Reading the interface of a minibinder for a ubiquitin-like domain

The starting design was a 77-residue minibinder of four helices. It lay against a ubiquitin-like domain-containing protein from a Gemmatimonadaceae bacterium, reaching it mainly through helices 1 and 4 and two loops.

Target sequence: MTSIPFVQSLRTTRDVIRVGDANGAALYVRVEVPDVWDVVRVAASPDASVQSVKSAALAELVPGAEERAWVIKLRGFEVLDESRSLTQAGAVNGTIFLLTHRRRRAVK

Starting binder sequence: DEEELFAELKGAFEEALDKDSDFDRKAFALQFVKDHGFSDKVYKAIEKAFKEVFTDDMPMMAFVQLILAVIREAAAQ

Modelled complex:
Amino acid sequence: MTSIPFVQSLRTTRDVIRVGDANGAALYVRVEVPDVWDVVRVAASPDASVQSVKSAALAELVPGAEERAWVIKLRGFEVLDESRSLTQAGAVNGTIFLLTHRRRRAVK
Amino acid sequence: DEEELFAELKGAFEEALDKDSDFDRKAFALQFVKDHGFSDKVYKAIEKAFKEVFTDDMPMMAFVQLILAVIREAAAQ
Repeated sequence: MTSIPFVQSLRTTRDVIRVGDANGAALYVRVEVPDVWDVVRVAASPDASVQSVKSAALAELVPGAEERAWVIKLRGFEVLDESRSLTQAGAVNGTIFLLTHRRRRAVK
Repeated sequence: DEEELFAELKGAFEEALDKDSDFDRKAFALQFVKDHGFSDKVYKAIEKAFKEVFTDDMPMMAFVQLILAVIREAAAQ
């Protein structure tokens, strides 16, 4: 039975993380991290770097992470130059990034 | 049996995320139901859940658990 308390337990309780200058319009993006089965919502300035969004998500969900061991993807493709701004990388309002450990897919 | 279904749903969800983190959650769930031979009653229950319950702020595990809960309830009735 899908009850109201069960449904409410499924929602995130995390506040939106703010990245970059909050004076202008923000892009609202999500960073999904399957390694911990969780998500963060990020309000970022469009000129904020992808790296800053990645760092914020890791600090919240995987404290102590070695950042170079983690990959951030957009629409199935790794963002190779993380110094690019969100808009330069092709993010728009509502964009969902995937953030996962490089060893998540073992190949033999 | 329910453990097997959870593992299959979790695996399918992770694969979809890897291909496109913006994948259509509703279409994914409906296709999963069809692929596993669940009844039209279950299919309609999933459609209703996406109208009434699912939100953009749900973690991945919440989507998986909610899909399973809807399937369990609809199949029991």

The structures and outcomes here reflect how a structure prediction model saw the interface, and none came from an experiment.

Binder K10, E14, M60, M61 and V64 gathered around target W37, a large aromatic side chain on a strand. Binder A62, L66 and A69 covered L10 and F6 on a target helix. One binder loop hydrogen-bonded to the backbone of target I96 through S21 and D22, while the other, carrying T55 to P59, ran past target R11, R30 and V39. Each step placed mutations in the binder and was compared with the incumbent, the best design so far.

Step 1, F54->G + M61->R + A69->H, gave a predicted gain. In helix 4, M61 had simply packed on target W37. Arginine kept that packing, hydrogen-bonded to the tryptophan's backbone and formed a salt bridge with target D38, so its long stem and charged tip both found partners. H69 extended alanine's contact with target F6 to target T2, while loop position 54 made little contact either way. All three were carried forward, their separate contributions unknown.

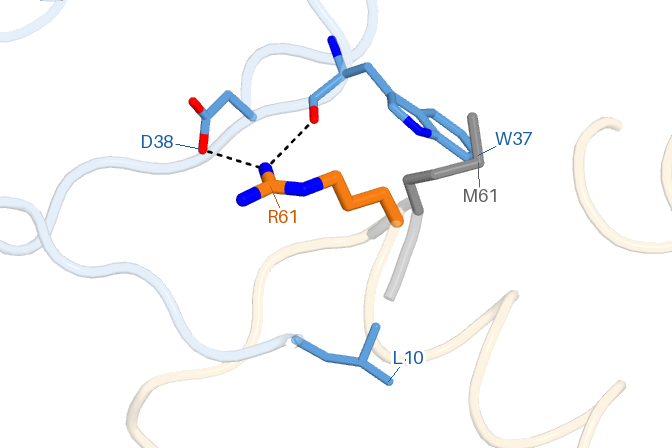
M61->R near target W37 and D38, with the old side chain gray, the new one orange and target residues blue. Each close-up shows one of several predicted models, with close polar atoms joined by dashes; only those that persist from model to model count as bonds in the text.

Step 2, P59->S + Q65->I, brought a large predicted gain and became the incumbent. Loop residue S59 touched target D38 and V39, as proline had. In helix 4, glutamine had packed on target L10, and isoleucine reached target F6 too. Extra nonpolar contact or a less constrained loop might have helped, but the two were not separated.

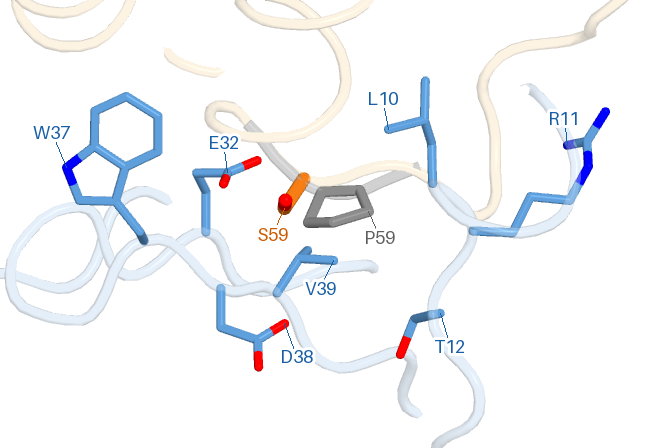
P59->S near target D38 and V39.

Step 3 tried K10->R + R25->K, and the result was a predicted loss. In helix 1, arginine packed on target W37 just as lysine had, and position 25 in helix 2 stayed at the fringe. Binder S21 lost its hydrogen bond to the backbone of target R75, but these conservative swaps offered no clear explanation.

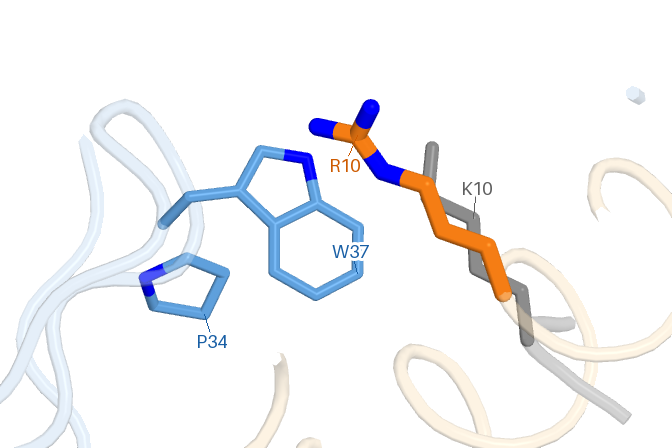
K10->R beside target P34 and W37.

A7->L + K10->R + M60->L, in step 4, also produced a predicted loss. Position 7 in helix 1 remained off the interface, and R10 again lay on target W37. At the start of helix 4, L60 kept methionine's backbone hydrogen bond to target E32 but no longer packed on that residue. Branched leucine may have fitted less well than flexible methionine.

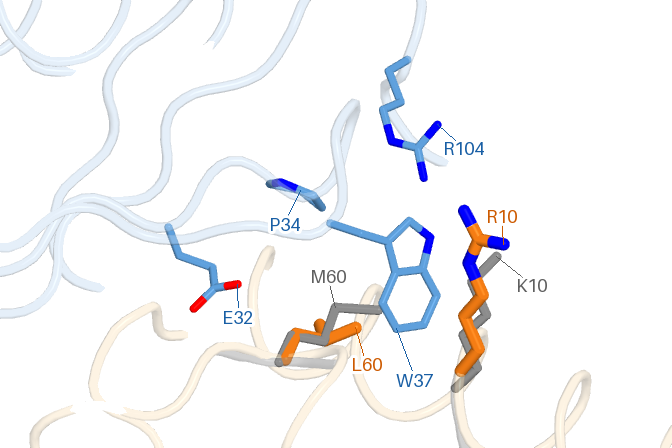
M60->L and K10->R among target E32, P34 and W37.

Step 5, K10->R + M60->L + A62->N, ended in a large predicted loss. R10 and L60 still touched target W37, but position 60 lost its backbone bond to target E32, as did binder T55 to target R30. In helix 4, N62 retained alanine's packing on target L10 and added a hydrogen bond to its backbone. A larger, polar group may have been awkward against that leucine.

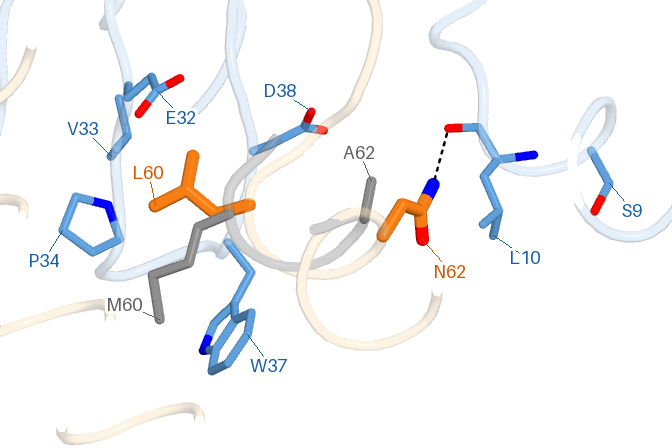
M60->L and A62->N with target L10, E32 and W37.

For step 6, K10->R + A62->N + V64->A, the model predicted a loss. R10 and N62 behaved as in step 5. Valine in helix 4 had packed on target W37, whereas the shorter alanine made no lasting contact, plausibly leaving the ring less well covered.

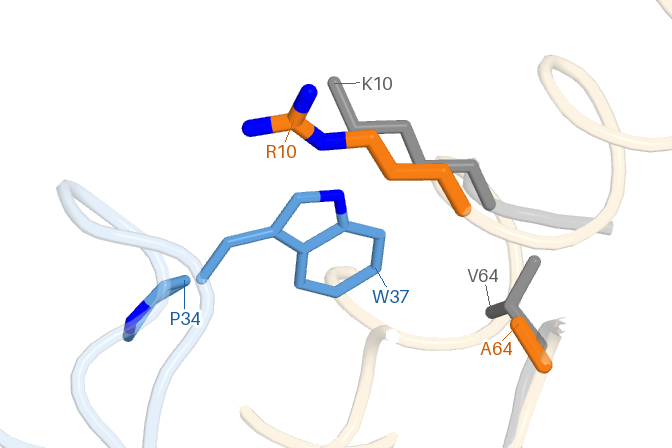
K10->R and V64->A around target P34 and W37.

Step 7 combined K10->Y + D18->Q + D56->E and suffered a large predicted loss. Y10 stayed on target W37 and hydrogen-bonded to target R104. In helix 1, D18's salt bridge with target K73 gave way to a hydrogen bond from neutral glutamine, which also touched target L98. Loop position 56 moved its backbone bond from target R30 to R11. Giving up the charge pair was one plausible cost.

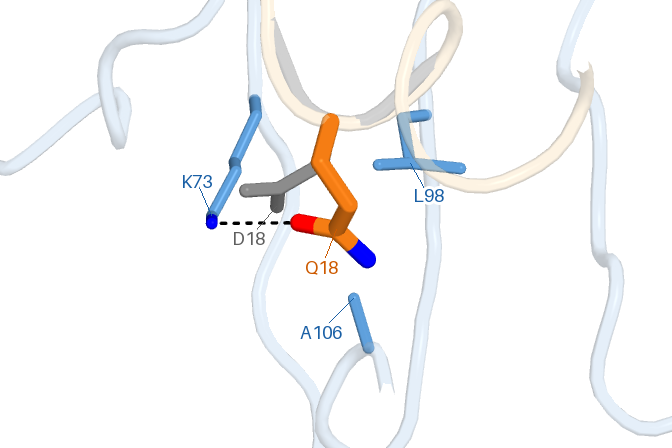
D18->Q near target K73 and L98.

With D20->W + A49->L + D56->G, step 8 showed a large predicted loss. Loop residue D20 had rested on target R75, but tryptophan only grazed target G76, and neighbouring binder S21 lost its bonds to the target backbone. G56 gave up the backbone bond to target R30, and position 49 in helix 3 remained out of contact. Both loops appeared to have been unsettled.

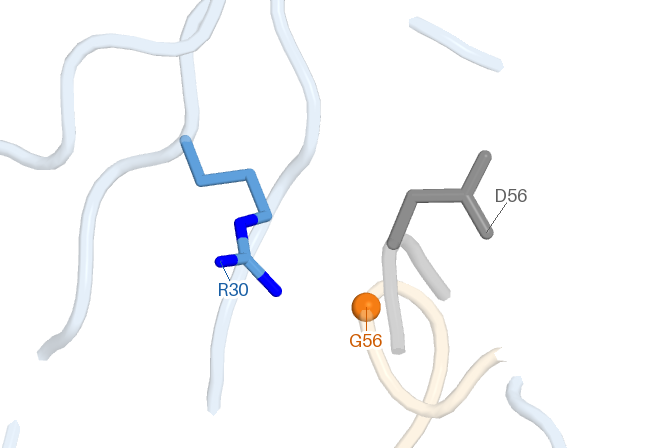
D56->G beside target R30.

Step 9, V53->W + M60->Y + L66->I, was another large predicted loss. In helix 3, W53 kept valine's contact with target V7 and also reached target T2 and R11. Y60 exchanged packing on target E32 for packing and a hydrogen bond at target P34, and I66 in helix 4 settled more firmly on target L10. Contacts grew at these positions, yet binder residues 20 to 22 lost packing, perhaps because the bulky rings shifted the binder.

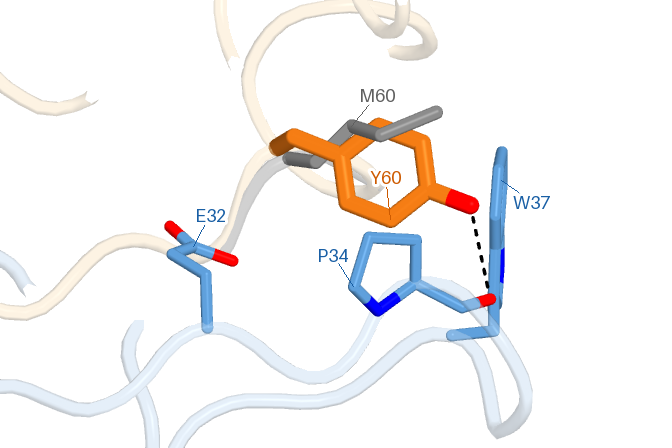
M60->Y among target E32, P34 and W37.

A predicted loss followed F13->Y + R25->K in step 10. In helix 1, phenylalanine had made no stable contact, while tyrosine packed on target E32 and hydrogen-bonded to it. K25, replacing a marginally engaged arginine, formed a salt bridge with the same glutamate. These attractive contacts did not explain the outcome, although the loop at binder residues 20 to 22 again lost packing.

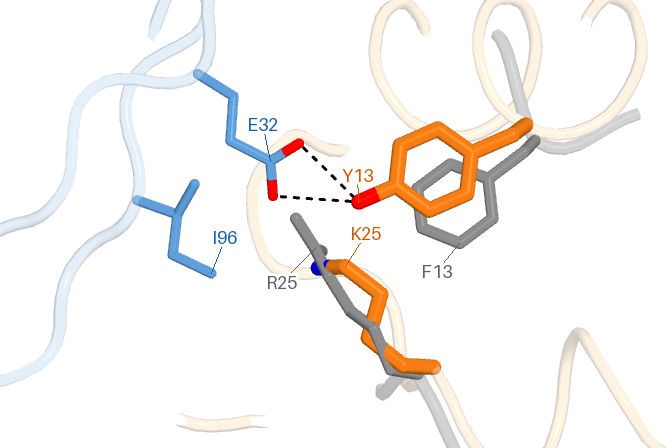
R25->K and F13->Y near target E32 and I96.

Step 11, D20->N + S21->D + D22->I, led to a large predicted loss. In the incumbent, D20 packed on target R75, S21 hydrogen-bonded to the backbone of target R75 and I96, and D22 both bonded to that I96 backbone and paired with R75's charge. The variant could not be placed reliably, so its contacts were unknown. Isoleucine's side chain can form neither hydrogen bonds nor salt bridges, which suggested one cause.

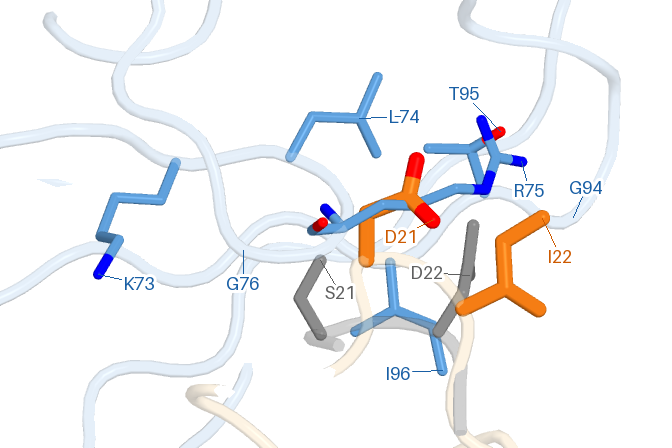
S21->D and D22->I, overlaid on the earlier design's pose, near target R75, T95 and I96.

In step 12, A49->G + I65->N earned a predicted gain and took over as incumbent. Position 49 still made no contact. Isoleucine had packed on target F6 and L10, whereas asparagine only brushed L10. Elsewhere, binder L17 gained packing on target P34 and L98, and binder R25 paired with target E32. The mutated residues' own contacts did not explain the gain, but position 65 evidently did not need to be hydrophobic.

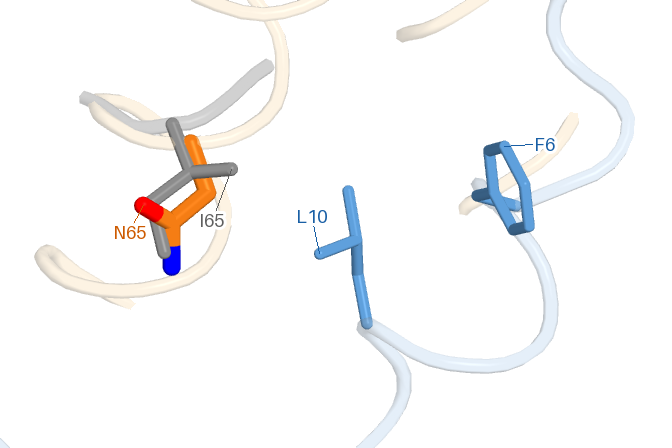
I65->N beside target F6 and L10.

Step 13 introduced V53->D + M60->K, at the cost of a large predicted loss. V53 had packed on target V7 and L10, and M60 on target P34 and W37. No trustworthy pose emerged for the variant. Both mutations put charges where nonpolar surfaces had met, and burying a charge without a partner is generally costly.

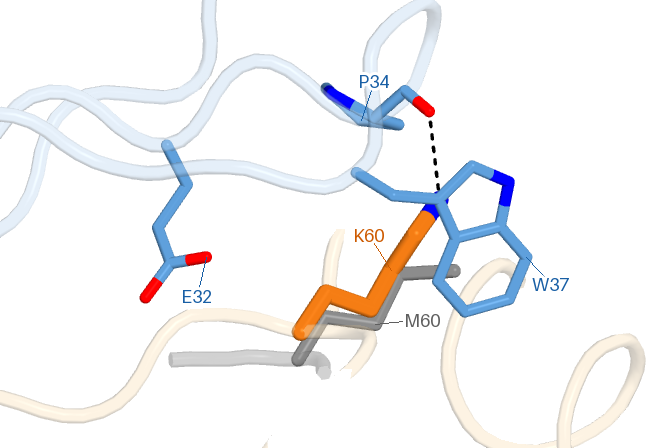
M60->K with target E32, P34 and W37.

E52->R + M60->T + L66->F made step 14 a large predicted loss. In helix 3, E52 had packed on target V7 and made a backbone bond to target R11, while arginine merely skimmed target M1 and T2. The short T60 still reached target W37 and hydrogen-bonded to E32, but left P34. F66 packed on target L10 as leucine had. Thinner coverage at positions 52 and 60 may have contributed.

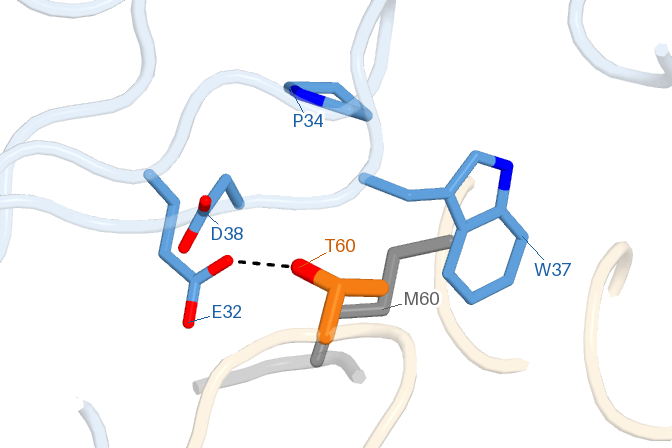
M60->T among target E32, P34, W37 and D38.

Step 15, L66->F + V70->T, likewise returned a large predicted loss. F66 remained on target L10, and position 70 in helix 4 had no steady target contact before or after. Binder E52 lost its hold on target V7 and R11. The bulkier ring or the polar threonine may have disturbed the binder's own helix packing.

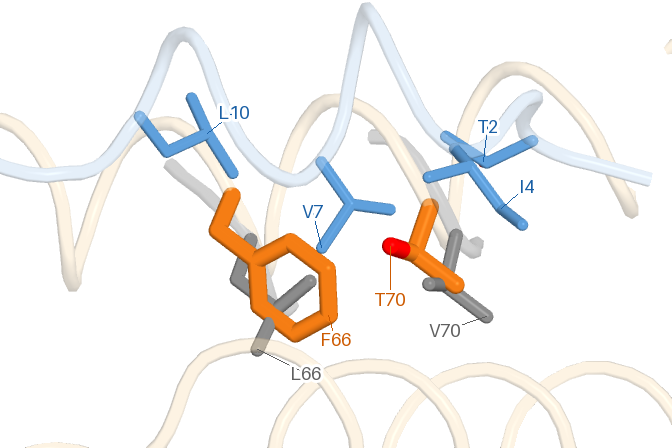
L66->F and V70->T near target V7 and L10.

The prediction for step 16, F6->Y + E14->S + E73->K, was a large loss. In helix 1, binder F6 had packed on target W37 and E14 on target P34, and both replacements kept only glancing contact. Position 73 in helix 4 hardly reached target M1 with either charge. A looser fit around the tryptophan and proline seemed the likeliest cause.

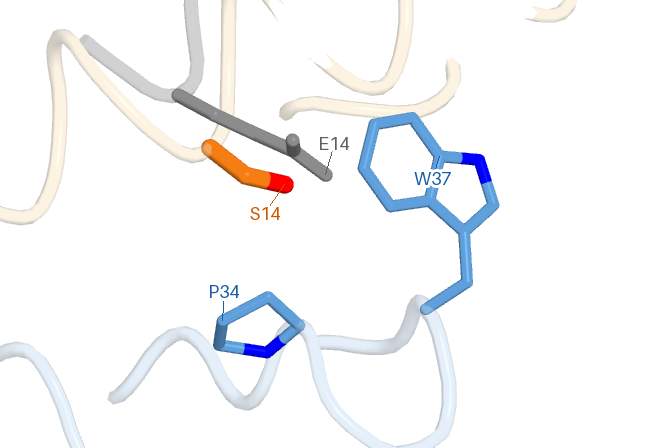
E14->S beside target P34 and W37.

Step 17, D57->K + R61->F, registered a large predicted loss. Loop residue D57 had packed on target R11 and formed a salt bridge with target R41, while lysine made only a backbone bond to target T12. F61 packed on target W37, as arginine had. A positive charge beside the target's arginines was probably unfavorable, though phenylalanine could have shared the blame.

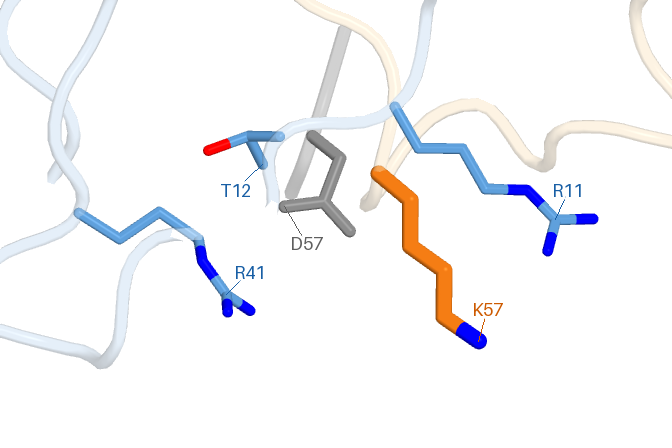
D57->K near target R11, T12 and R41.

Step 18, K10->R + F13->Y + D56->E, yielded a predicted gain and was kept. R10 held lysine's packing on target W37 and added a hydrogen bond to the backbone of target P34, despite lying near the like charge of target R104, which now paired with binder E14. Y13 added a hydrogen bond to phenylalanine's packing on target E32. Position 56 stayed peripheral. Each mutation had appeared in an earlier losing variant, so their value seemed to depend on their surroundings.

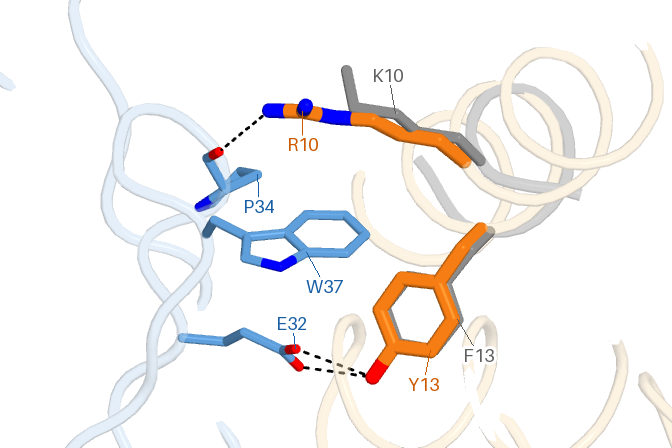
K10->R and F13->Y with target E32, P34 and W37.

That design was the best overall, a large predicted gain over the start with a confidently modelled interface. It carried K10->R + F13->Y + A49->G + F54->G + D56->E + P59->S + M61->R + Q65->N + A69->H.

Final binder sequence: DEEELFAELRGAYEEALDKDSDFDRKAFALQFVKDHGFSDKVYKAIEKGFKEVGTEDMSMRAFVNLILHVIREAAAQ

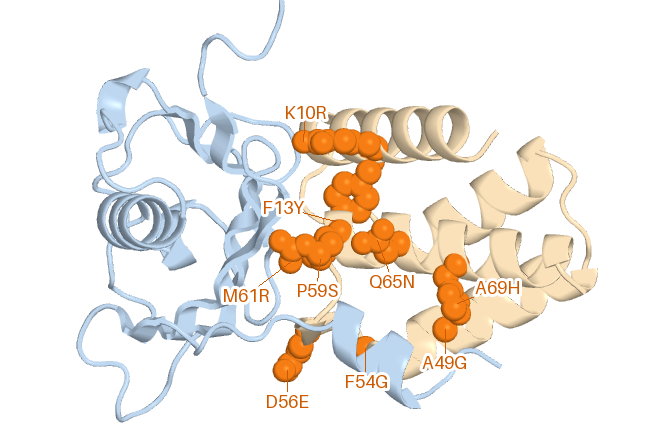
The final complex, with the target pale blue, the binder pale orange and side chains that differ from the start as orange spheres.

Since mutations always came in groups, the lessons for single positions remained inferences. The predictions favored close coverage of target W37 and P34, using nonpolar binder F6, L17, M60 and V64 together with the long side chains of R10, E14 and R61. Every variant that replaced M60 lost ground. Against the target helix bearing V7 and L10, they favored modest nonpolar side chains at binder V53, A62 and L66, while position 65 tolerated a polar one.

Around these patches, the favored design matched charges: binder D18 with target K73, D22 with R75, D57 with R11 and R41, R25 with E32, and R61 with D38. Small polar binder S21 and D22 held the target backbone at I96, and binder Y13 offered a hydroxyl to target E32. The predictions argued against charges or bulky rings at binder positions 53 and 60, a ring at 66, a positive residue at 57, and wholesale changes to the loop at 20 to 22. An added hydrogen bond alone was no assurance of a predicted gain when packing elsewhere gave way.